The binder covers a largely helical surface of a phage XkdN-like protein from Lactobacillales. This surface runs from a short strand, across a hydrophobic patch between helices, to a C-terminal helix bearing both nonpolar and charged side chains. All structures and binding outcomes described here are computed, not measured.

Target sequence: MTTSIKDFILKDITSIEETKEIWFPQFKSPFVVRSIGAEEFKKIQDEATITTRNRKTGVSTSKTDGDRLIDLLIAKSVVTPDLSNDELQKAYGTTADAAGTARKMLKAGQYGDLVDEVQKISGFDVDDMVEELKK

Starting minibinder, 63 residues: SNDFFLQLVYYFLMREVAELLREKGLSVEEAREEVRRRIEENDYGVDKEQLLQLLDQFIEKIQ

In silico complex, binder last:
């Protein structure tokens, strides 16, 4: 019984972050995406979720806006290019719309590929969870 | 895009199943019933029948 709580304290709390380059043929530079940590994803989920309480029963219900959730996830995970850059947004006519900028930069299938890669590097993998539960 | 969002909702609901099993000590059937109730009573923005089918598949896989 020699486990210390210090064994769980990282020197650099960003050390678990992963990144990946994704090349699209229309660009000279790759997109770079980063993984989204659990605390950050909770904030994204909350921002995309509306909670309503039934005043007669006291029961709370929640509705998550899926399009907004995806938009927030992409806006937070794409490191390169900076989707909030003013010059970039003006070029695509998407002022104040980071995810919309990405959608205008990419073909529909390419956008789907970007979303899939963010899912993979962020560890949203039910099969891994199944394997952990079987242990 | 719809497939991705469905997969995210699926992932987080099954994480709740895992927490009920490992941290709260519920049986598989108790955890399944609790998450089934959440799917029925909340709007996650995806088809509820799809989520219920995925829940059943997940429960089958972990047994």
């Amino acid at each position: 019984m020699t486990t210390s709580i210090k064994d769980f304290i990282l020197k650099d709390i960003t050390s678990i972050e992963e990144t990946k380059e994704i090349w699209f043929p229309q660009f000279k530079s790759p997109f770079v995406v980063r993984s989204i940590g659990a605390e950050e994803f909770k904030k994204i989920q909350d921002e995309a979720t509306i909670t309503t309480r039934n005043r007669k029963t006291g029961v709370s219900t929640s509705k998550t806006d899926g399009d907004r959730l995806i938009d927030l996830l992409i806006a937070k995970s794409v490191v390169t290019p900076d989707l909030s850059n003013d010059e970039l947004q003006k070029a695509y006519g998407t002022t104040a719309d980071a995810a919309g900028t990405a959608r205008k930069m990419l073909k529909a299938g390419q956008y789907g590929d970007l979303v899939d890669e963010v899912q993979k590097i962020s560890g949203f993998d039910v099969d891994d969870m199944v394997e952990e539960l079987k242990k | 895009s719809n497939d991705f969002f469905l997969q995210l909702v699926y992932y987080f609901l099954m994480r709740e199943v895992a927490e009920l099993l490992r941290e709260k000590g519920l049986s598989v059937e108790e955890a399944r019933e609790e998450v089934r109730r959440r799917i029925e009573e909340n709007d996650y923005g995806v088809d509820k029948e799809q989520l219920l089918q995925l829940l059943d598949q997940f429960i089958e896989k972990i047994q």

Initially, binder helix 1 lays Phe4, Phe5, Leu8 and Phe12 on the patch, which includes target Phe41, Leu69, Ile70, Leu73 and Phe124. Its later turns join helix 3 against target Val126, Met129, Val130 and Leu133, while a binder loop meets the strand. Each trial alters the best design so far, called the template, and is compared with it.

## Trial 1: Phe4Met

Phe4Met, in helix 1, is predicted to bind better and is kept. Phenylalanine touches target Ile70, Leu73, Val115 and Gln119, whereas methionine settles on Gly112 and Val115. Binder Leu8 and Leu21 also reach target Gln119 and Leu133, respectively, so the flexible side chain may let the helix seat more comfortably.

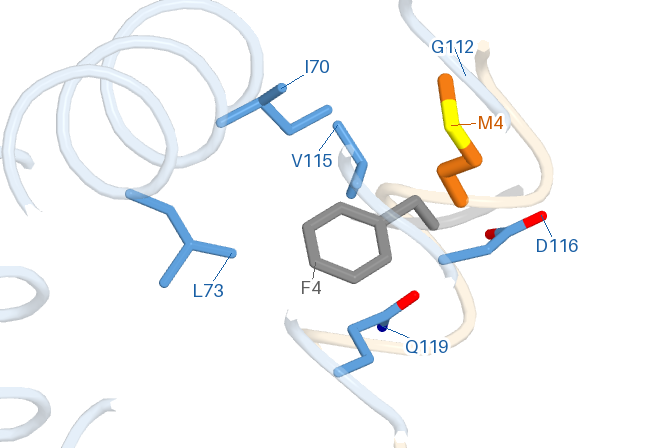
Phe4Met, with the old side chain in gray, the new one in orange, and target residues including Ile70, Gly112 and Val115 in blue. Each close-up shows one of several predicted models, with close polar atoms joined by dashes; the text follows the consensus of the predictions, so the two can differ.

## Trial 2: Arg15Met, Ala18Gly, Tyr44Glu

Together, Arg15Met, Ala18Gly and Tyr44Glu are predicted to destabilize the complex greatly. In the template, Arg15 and Ala18 lie against target Met129, Ala18 also meets Leu133, and loop residue Tyr44 grazes target Thr64. The variant cannot be placed reliably. Glycine may loosen helix 1, but the three effects cannot be separated.

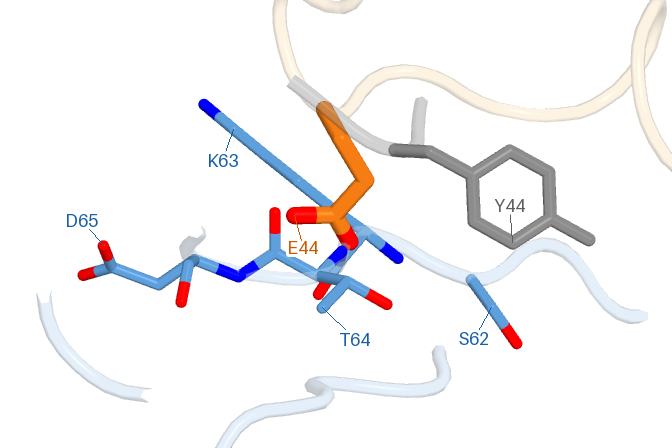
Tyr44Glu, overlaid on the template's pose, near target Ser62, Lys63, Thr64 and Asp65.

## Trial 3: Phe12Asn, Phe58Met, Lys61Glu

With Phe12Asn, Phe58Met and Lys61Glu, the design is expected to be a much weaker binder, and its position is uncertain. The changes remove one ring from target Phe41 and Gln45 and another from the C-terminal helix. They also put an acid near target Asp127, where lysine rests on Val130. Any of these could contribute.

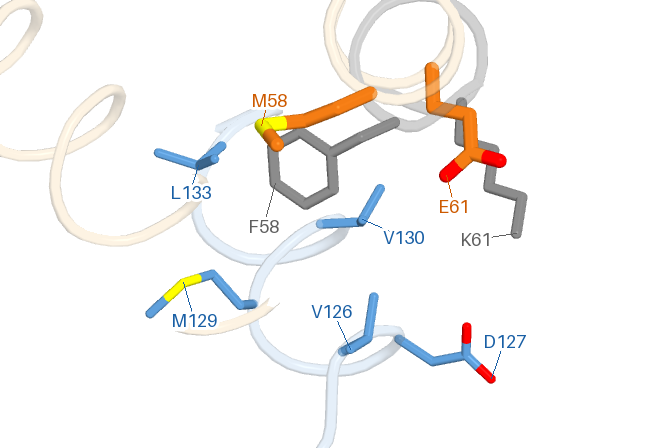
Phe58Met and Lys61Glu beside target Val126, Asp127, Met129, Val130 and Leu133.

## Trial 4: Gln7Lys, Arg22His

The helix 1 pair Gln7Lys and Arg22His is predicted to stabilize the complex, and both enter the template. Gln7 only brushes target Gln119, while lysine forms a salt bridge with Asp116. His22 stays on target Leu133 but lacks arginine's hydrogen bonds to the backbone of Glu132 and Leu133. The new charge pair plausibly outweighs that loss, though neither change is tested alone.

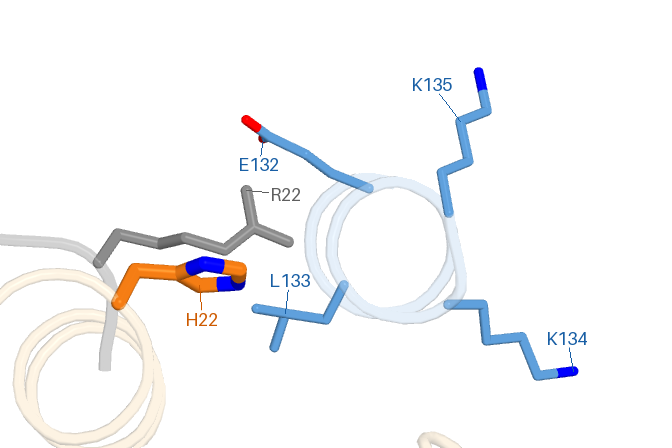
Arg22His next to target Glu132, Leu133 and Lys134.

## Trial 5: Tyr10Arg, Ala18Met

The variant carrying Tyr10Arg and Ala18Met is predicted to bind far worse. In the template, Tyr10 covers target Val126 and Ala18 touches target Leu133. Trading an aromatic ring for a charge beside valine may be costly, but without a dependable model of the variant, neither change can be singled out.

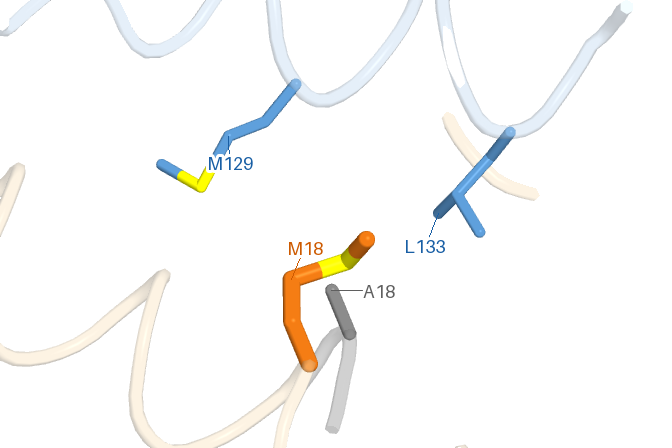
Ala18Met facing target Met129 and Leu133.

## Trial 6: Asp43Thr, Phe58Ile

Combining Asp43Thr and Phe58Ile is expected to give a much weaker binder, with no clear placement. The backbone of loop residue Asp43 pairs with target Ser62 and Thr64, while Phe58 in helix 3 spans target Val126, Met129, Val130 and Leu133. Both replacements branch close to the backbone, which might disturb the loop or leave the ring's site poorly filled.

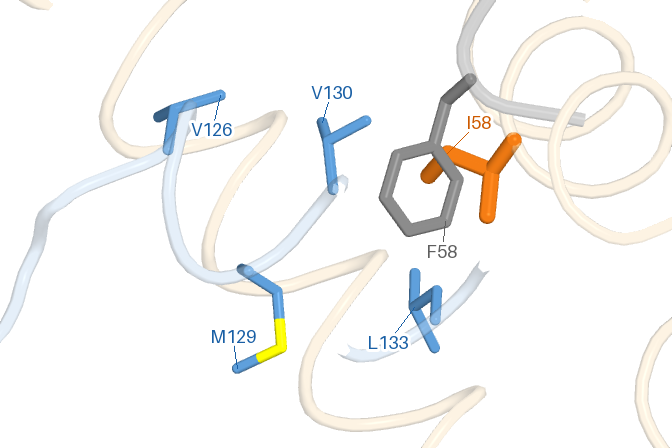
Phe58Ile among target Val126, Met129, Val130 and Leu133.

## Trial 7: Phe12Asp

Phe12Asp is predicted to destabilize the complex, so the template stands. Midway along helix 1, the ring contacts target Phe41 and Phe124. Aspartate still touches Phe41 and hydrogen-bonds to Gln45, but loses Phe124. The polar bond probably cannot repay the lost aromatic packing.

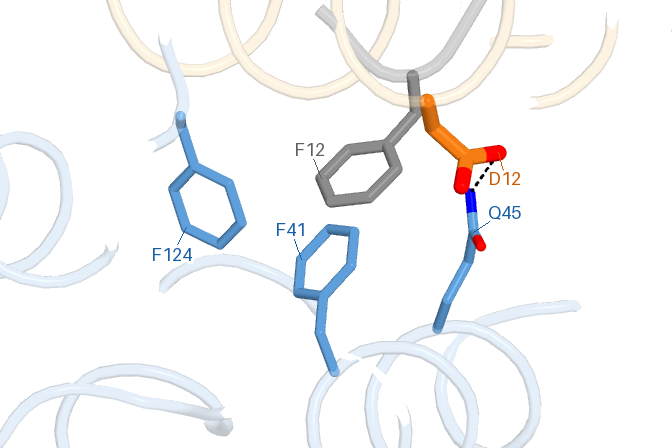
Phe12Asp with target Phe41, Gln45 and Phe124.

## Trial 8: Phe5Ala, Lys61Arg

With Phe5Ala and Lys61Arg, the design is predicted to bind better and becomes the template. Ala5 retains target Gly66 but gives up Thr64, Leu69 and Ile70. In helix 3, Arg61 keeps lysine's contact with target Val130 and adds a salt bridge to Asp127. Binder Leu8 now reaches target Leu69, and binder Tyr11 and Gly45 hydrogen-bond to the target backbone at Gly123 and Thr64. The charge pair, the reduced bulk or both may be responsible.

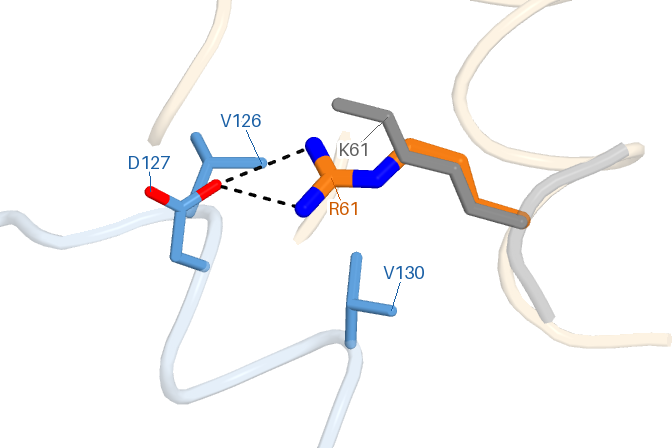
Lys61Arg beside target Val126, Asp127 and Val130.

## Trial 9: Arg15Ala

Arg15Ala alone is expected to make a weaker binder and is set aside. Either side chain contacts target Met129, but the salt bridge from binder Lys7 to target Asp116 disappears. This distant loss suggests a shift in how helix 1 sits.

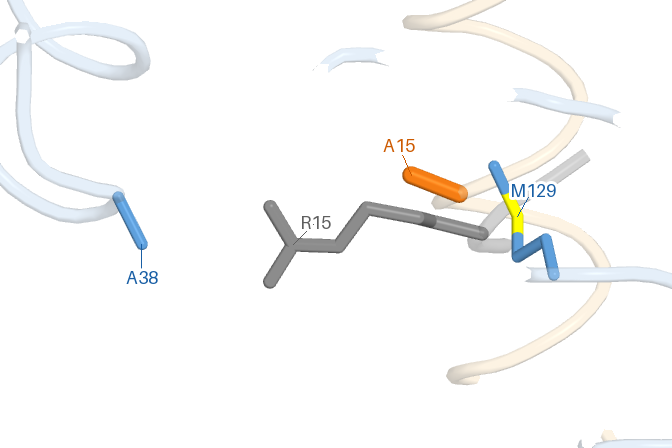
Arg15Ala near target Ala38 and Met129.

## Trial 10: Asp3Glu, Arg15Ala

Pairing Asp3Glu with Arg15Ala gives a design predicted to bind worse. Neither acid at position 3 engages the target consistently, and Ala15 only skims target Met129. Binder Tyr11 loses its bond to target Gly123 and Phe12 moves from target Phe124 to Gln45, although Leu8 gains target Leu73. The outcome is consistent with Arg15Ala alone.

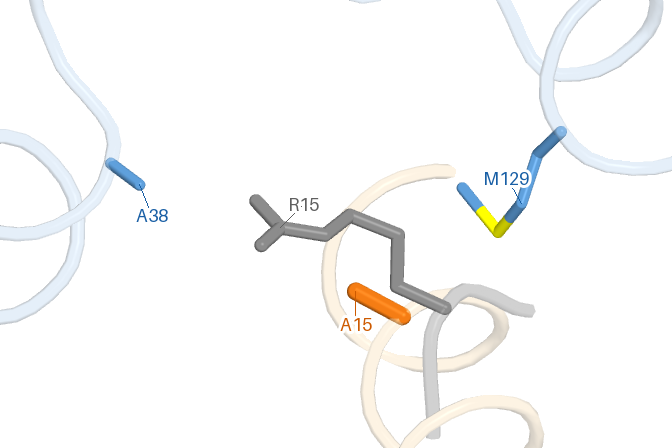
Arg15Ala in the double variant, with target Ala38 and Met129.

## Trial 11: Ala18Lys

Ala18Lys is predicted to bind about as well as the template, which stays in place. Alanine touches only target Leu133, whereas lysine also lies along Met129 and forms a salt bridge with Glu132. The added contacts bring no clear benefit, perhaps because an exposed charge pair competes with water.

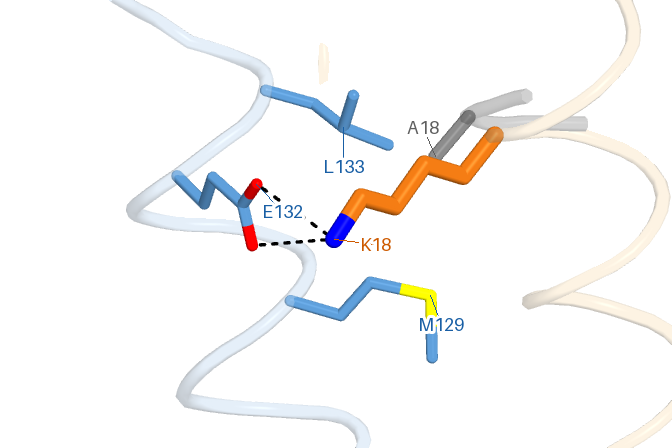
Ala18Lys alongside target Met129, Glu132 and Leu133.

## Trial 12: Arg61Tyr

Arg61Tyr is predicted to destabilize the complex severely, and no trustworthy arrangement emerges. Arginine rests on target Val130 and pairs with Asp127. Tyrosine cannot supply that positive charge, and its rigid ring may fit this site poorly.

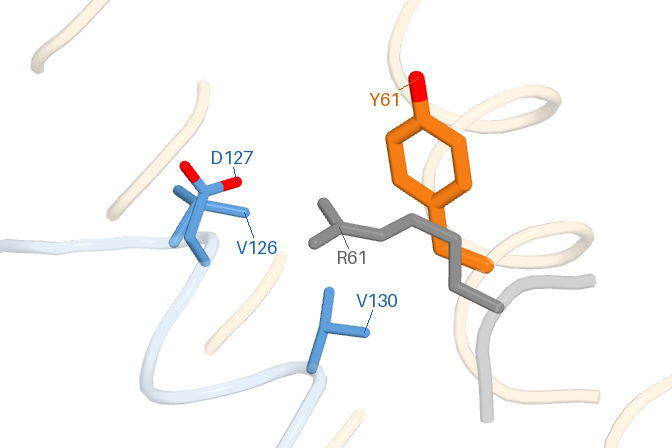
Arg61Tyr near target Val126, Asp127 and Val130.

## Trial 13: Asp43Gln

The loop change Asp43Gln is expected to yield a weaker binder. Both residues make backbone hydrogen bonds with target Ser62 and Thr64 and touch Lys63, so local contacts do not explain the result. Removing a negative charge near Lys63 may matter, as may binder Phe12 slipping off target Phe124.

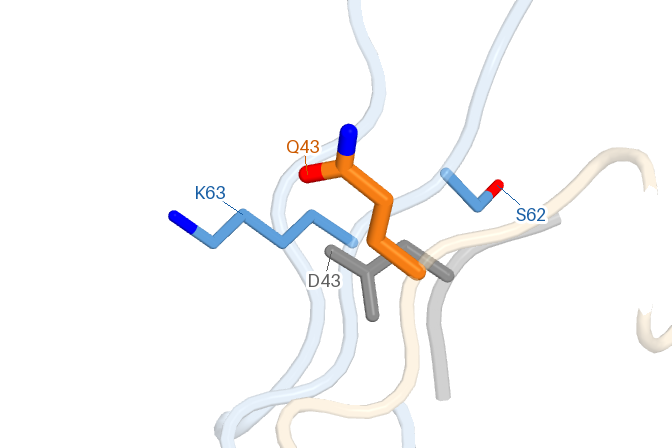
Asp43Gln beside target Ser62 and Lys63.

## Trial 14: Tyr11Gly, Arg15Ala, Ala18Lys

Together, Tyr11Gly, Arg15Ala and Ala18Lys are predicted to stabilize the complex, and all three are carried forward. Tyr11 bonds to the backbone of target Gly123 and covers Phe124, Asp125, Val126 and Met129, a stretch glycine hardly touches. Ala15 now reaches target Phe124 as well as Met129, and Lys18 again pairs with target Glu132. Binder Lys7, Leu8 and Phe12 gain target Gln119, Leu73 and Lys42, respectively, while Leu8 leaves Phe124 and the loop loses some backbone bonds.

On the same template, Arg15Ala alone is unfavorable and Ala18Lys alone is neutral. Removing the bulky tyrosine may let helix 1 resettle in a way that suits them, but Tyr11Gly is not tested separately.

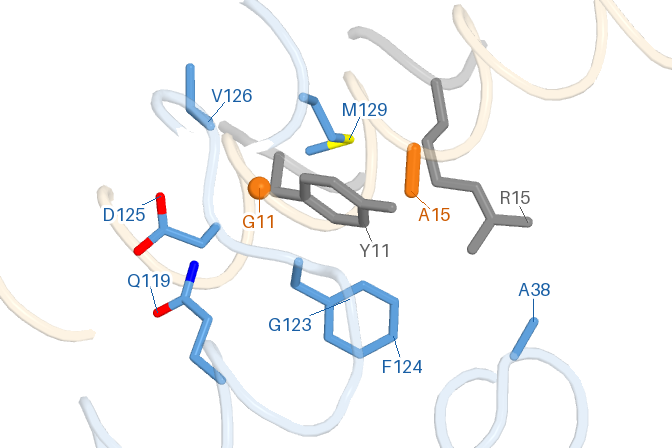
Tyr11Gly and Arg15Ala with target residues including Gly123, Phe124, Val126 and Met129.

## Trial 15: Lys18Glu

With Lys18Glu, the design is predicted to bind far worse. Glutamate retains target Leu133 but loses Met129 and the salt bridge to Glu132. Since uncharged alanine is tolerated here in earlier templates, repulsion between the two acids is a likelier cause than the missing bridge alone.

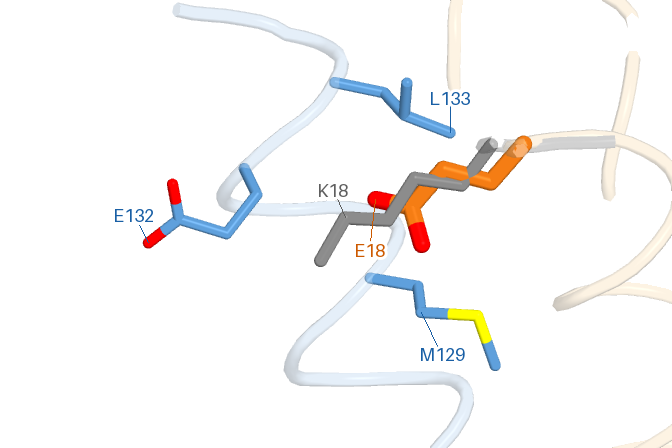
Lys18Glu facing target Met129, Glu132 and Leu133.

## Trial 16: Val9Pro

Val9Pro is expected to produce a much weaker binder, whose placement is unresolved. Val9 makes only glancing contact with target Leu69, so the cause is probably structural. Proline lacks the backbone amide hydrogen that a helix relies on and may kink helix 1.

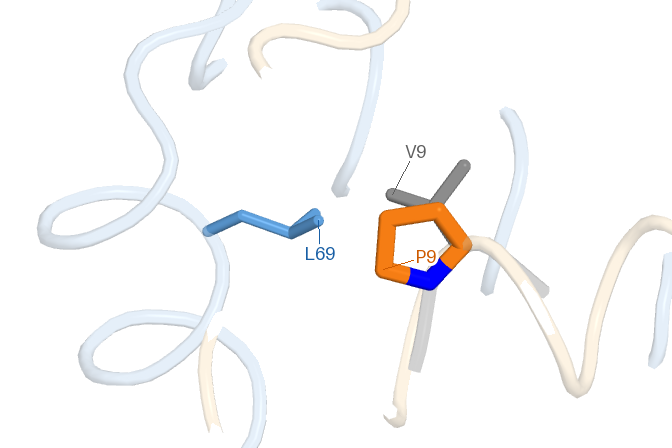
Val9Pro, overlaid on the template's pose, near target Leu69.

## Trial 17: Leu8Tyr

Leu8Tyr is predicted to bind better and is kept. Both side chains contact target Phe41, Leu73 and Gln119, but tyrosine exchanges Leu69 and Ile70 for Val118 and Phe124. Its larger ring plausibly fills this partly aromatic site more fully. Binder Met4 and Ala5 also gain target Tyr111 and Ile70, and Asp43 adds a hydrogen bond to the backbone of target Thr64.

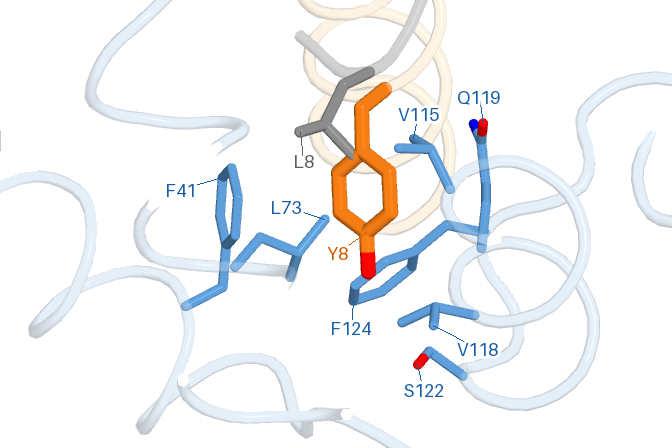
Leu8Tyr among target residues including Phe41, Leu73, Val118 and Phe124.

## The resulting design and what the target favors

The best design overall comes from trial 17 and is predicted to bind far better than the start. It carries Phe4Met, Phe5Ala, Gln7Lys, Leu8Tyr, Tyr11Gly, Arg15Ala, Ala18Lys, Arg22His and Lys61Arg.

Final sequence: SNDMALKYVYGFLMAEVKELLHEKGLSVEEAREEVRRRIEENDYGVDKEQLLQLLDQFIERIQ

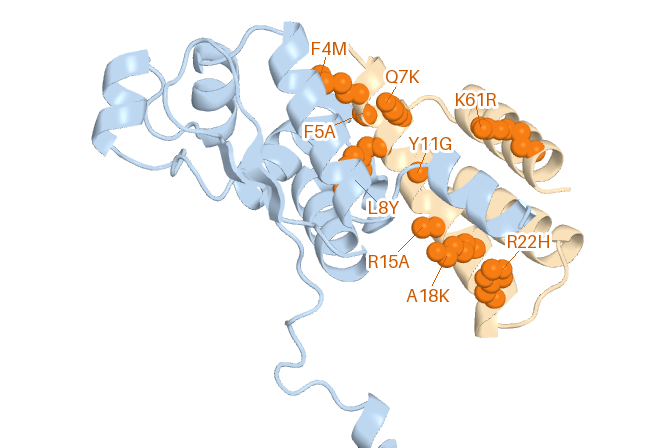
The whole final complex, with the target in pale blue, the binder in pale orange and side chains that differ from the start as orange spheres.

The predictions favor aromatic residues at binder positions 8 and 12, against target Phe41 and Phe124, and a flexible nonpolar side chain at position 4, against target Val115. Binder Tyr10, Met14, Phe58 and Ile62 cover the nonpolar face of the target's C-terminal helix, although none is probed alone. Small residues at positions 5, 11 and 15 are favored within the combinations tried, and alanine at 15 is unfavorable in the variants that retain Tyr11.

Around this core, the predictions favor designs with positive side chains at binder positions 7 and 61, facing target Asp116 and Asp127. Lysine is accommodated at 18, opposite target Glu132, and aspartate is preferred to glutamine at 43, beside target Lys63. The changes to avoid, by the same predictions, are an acid at binder position 12 or 18, tyrosine at 61, and proline within helix 1.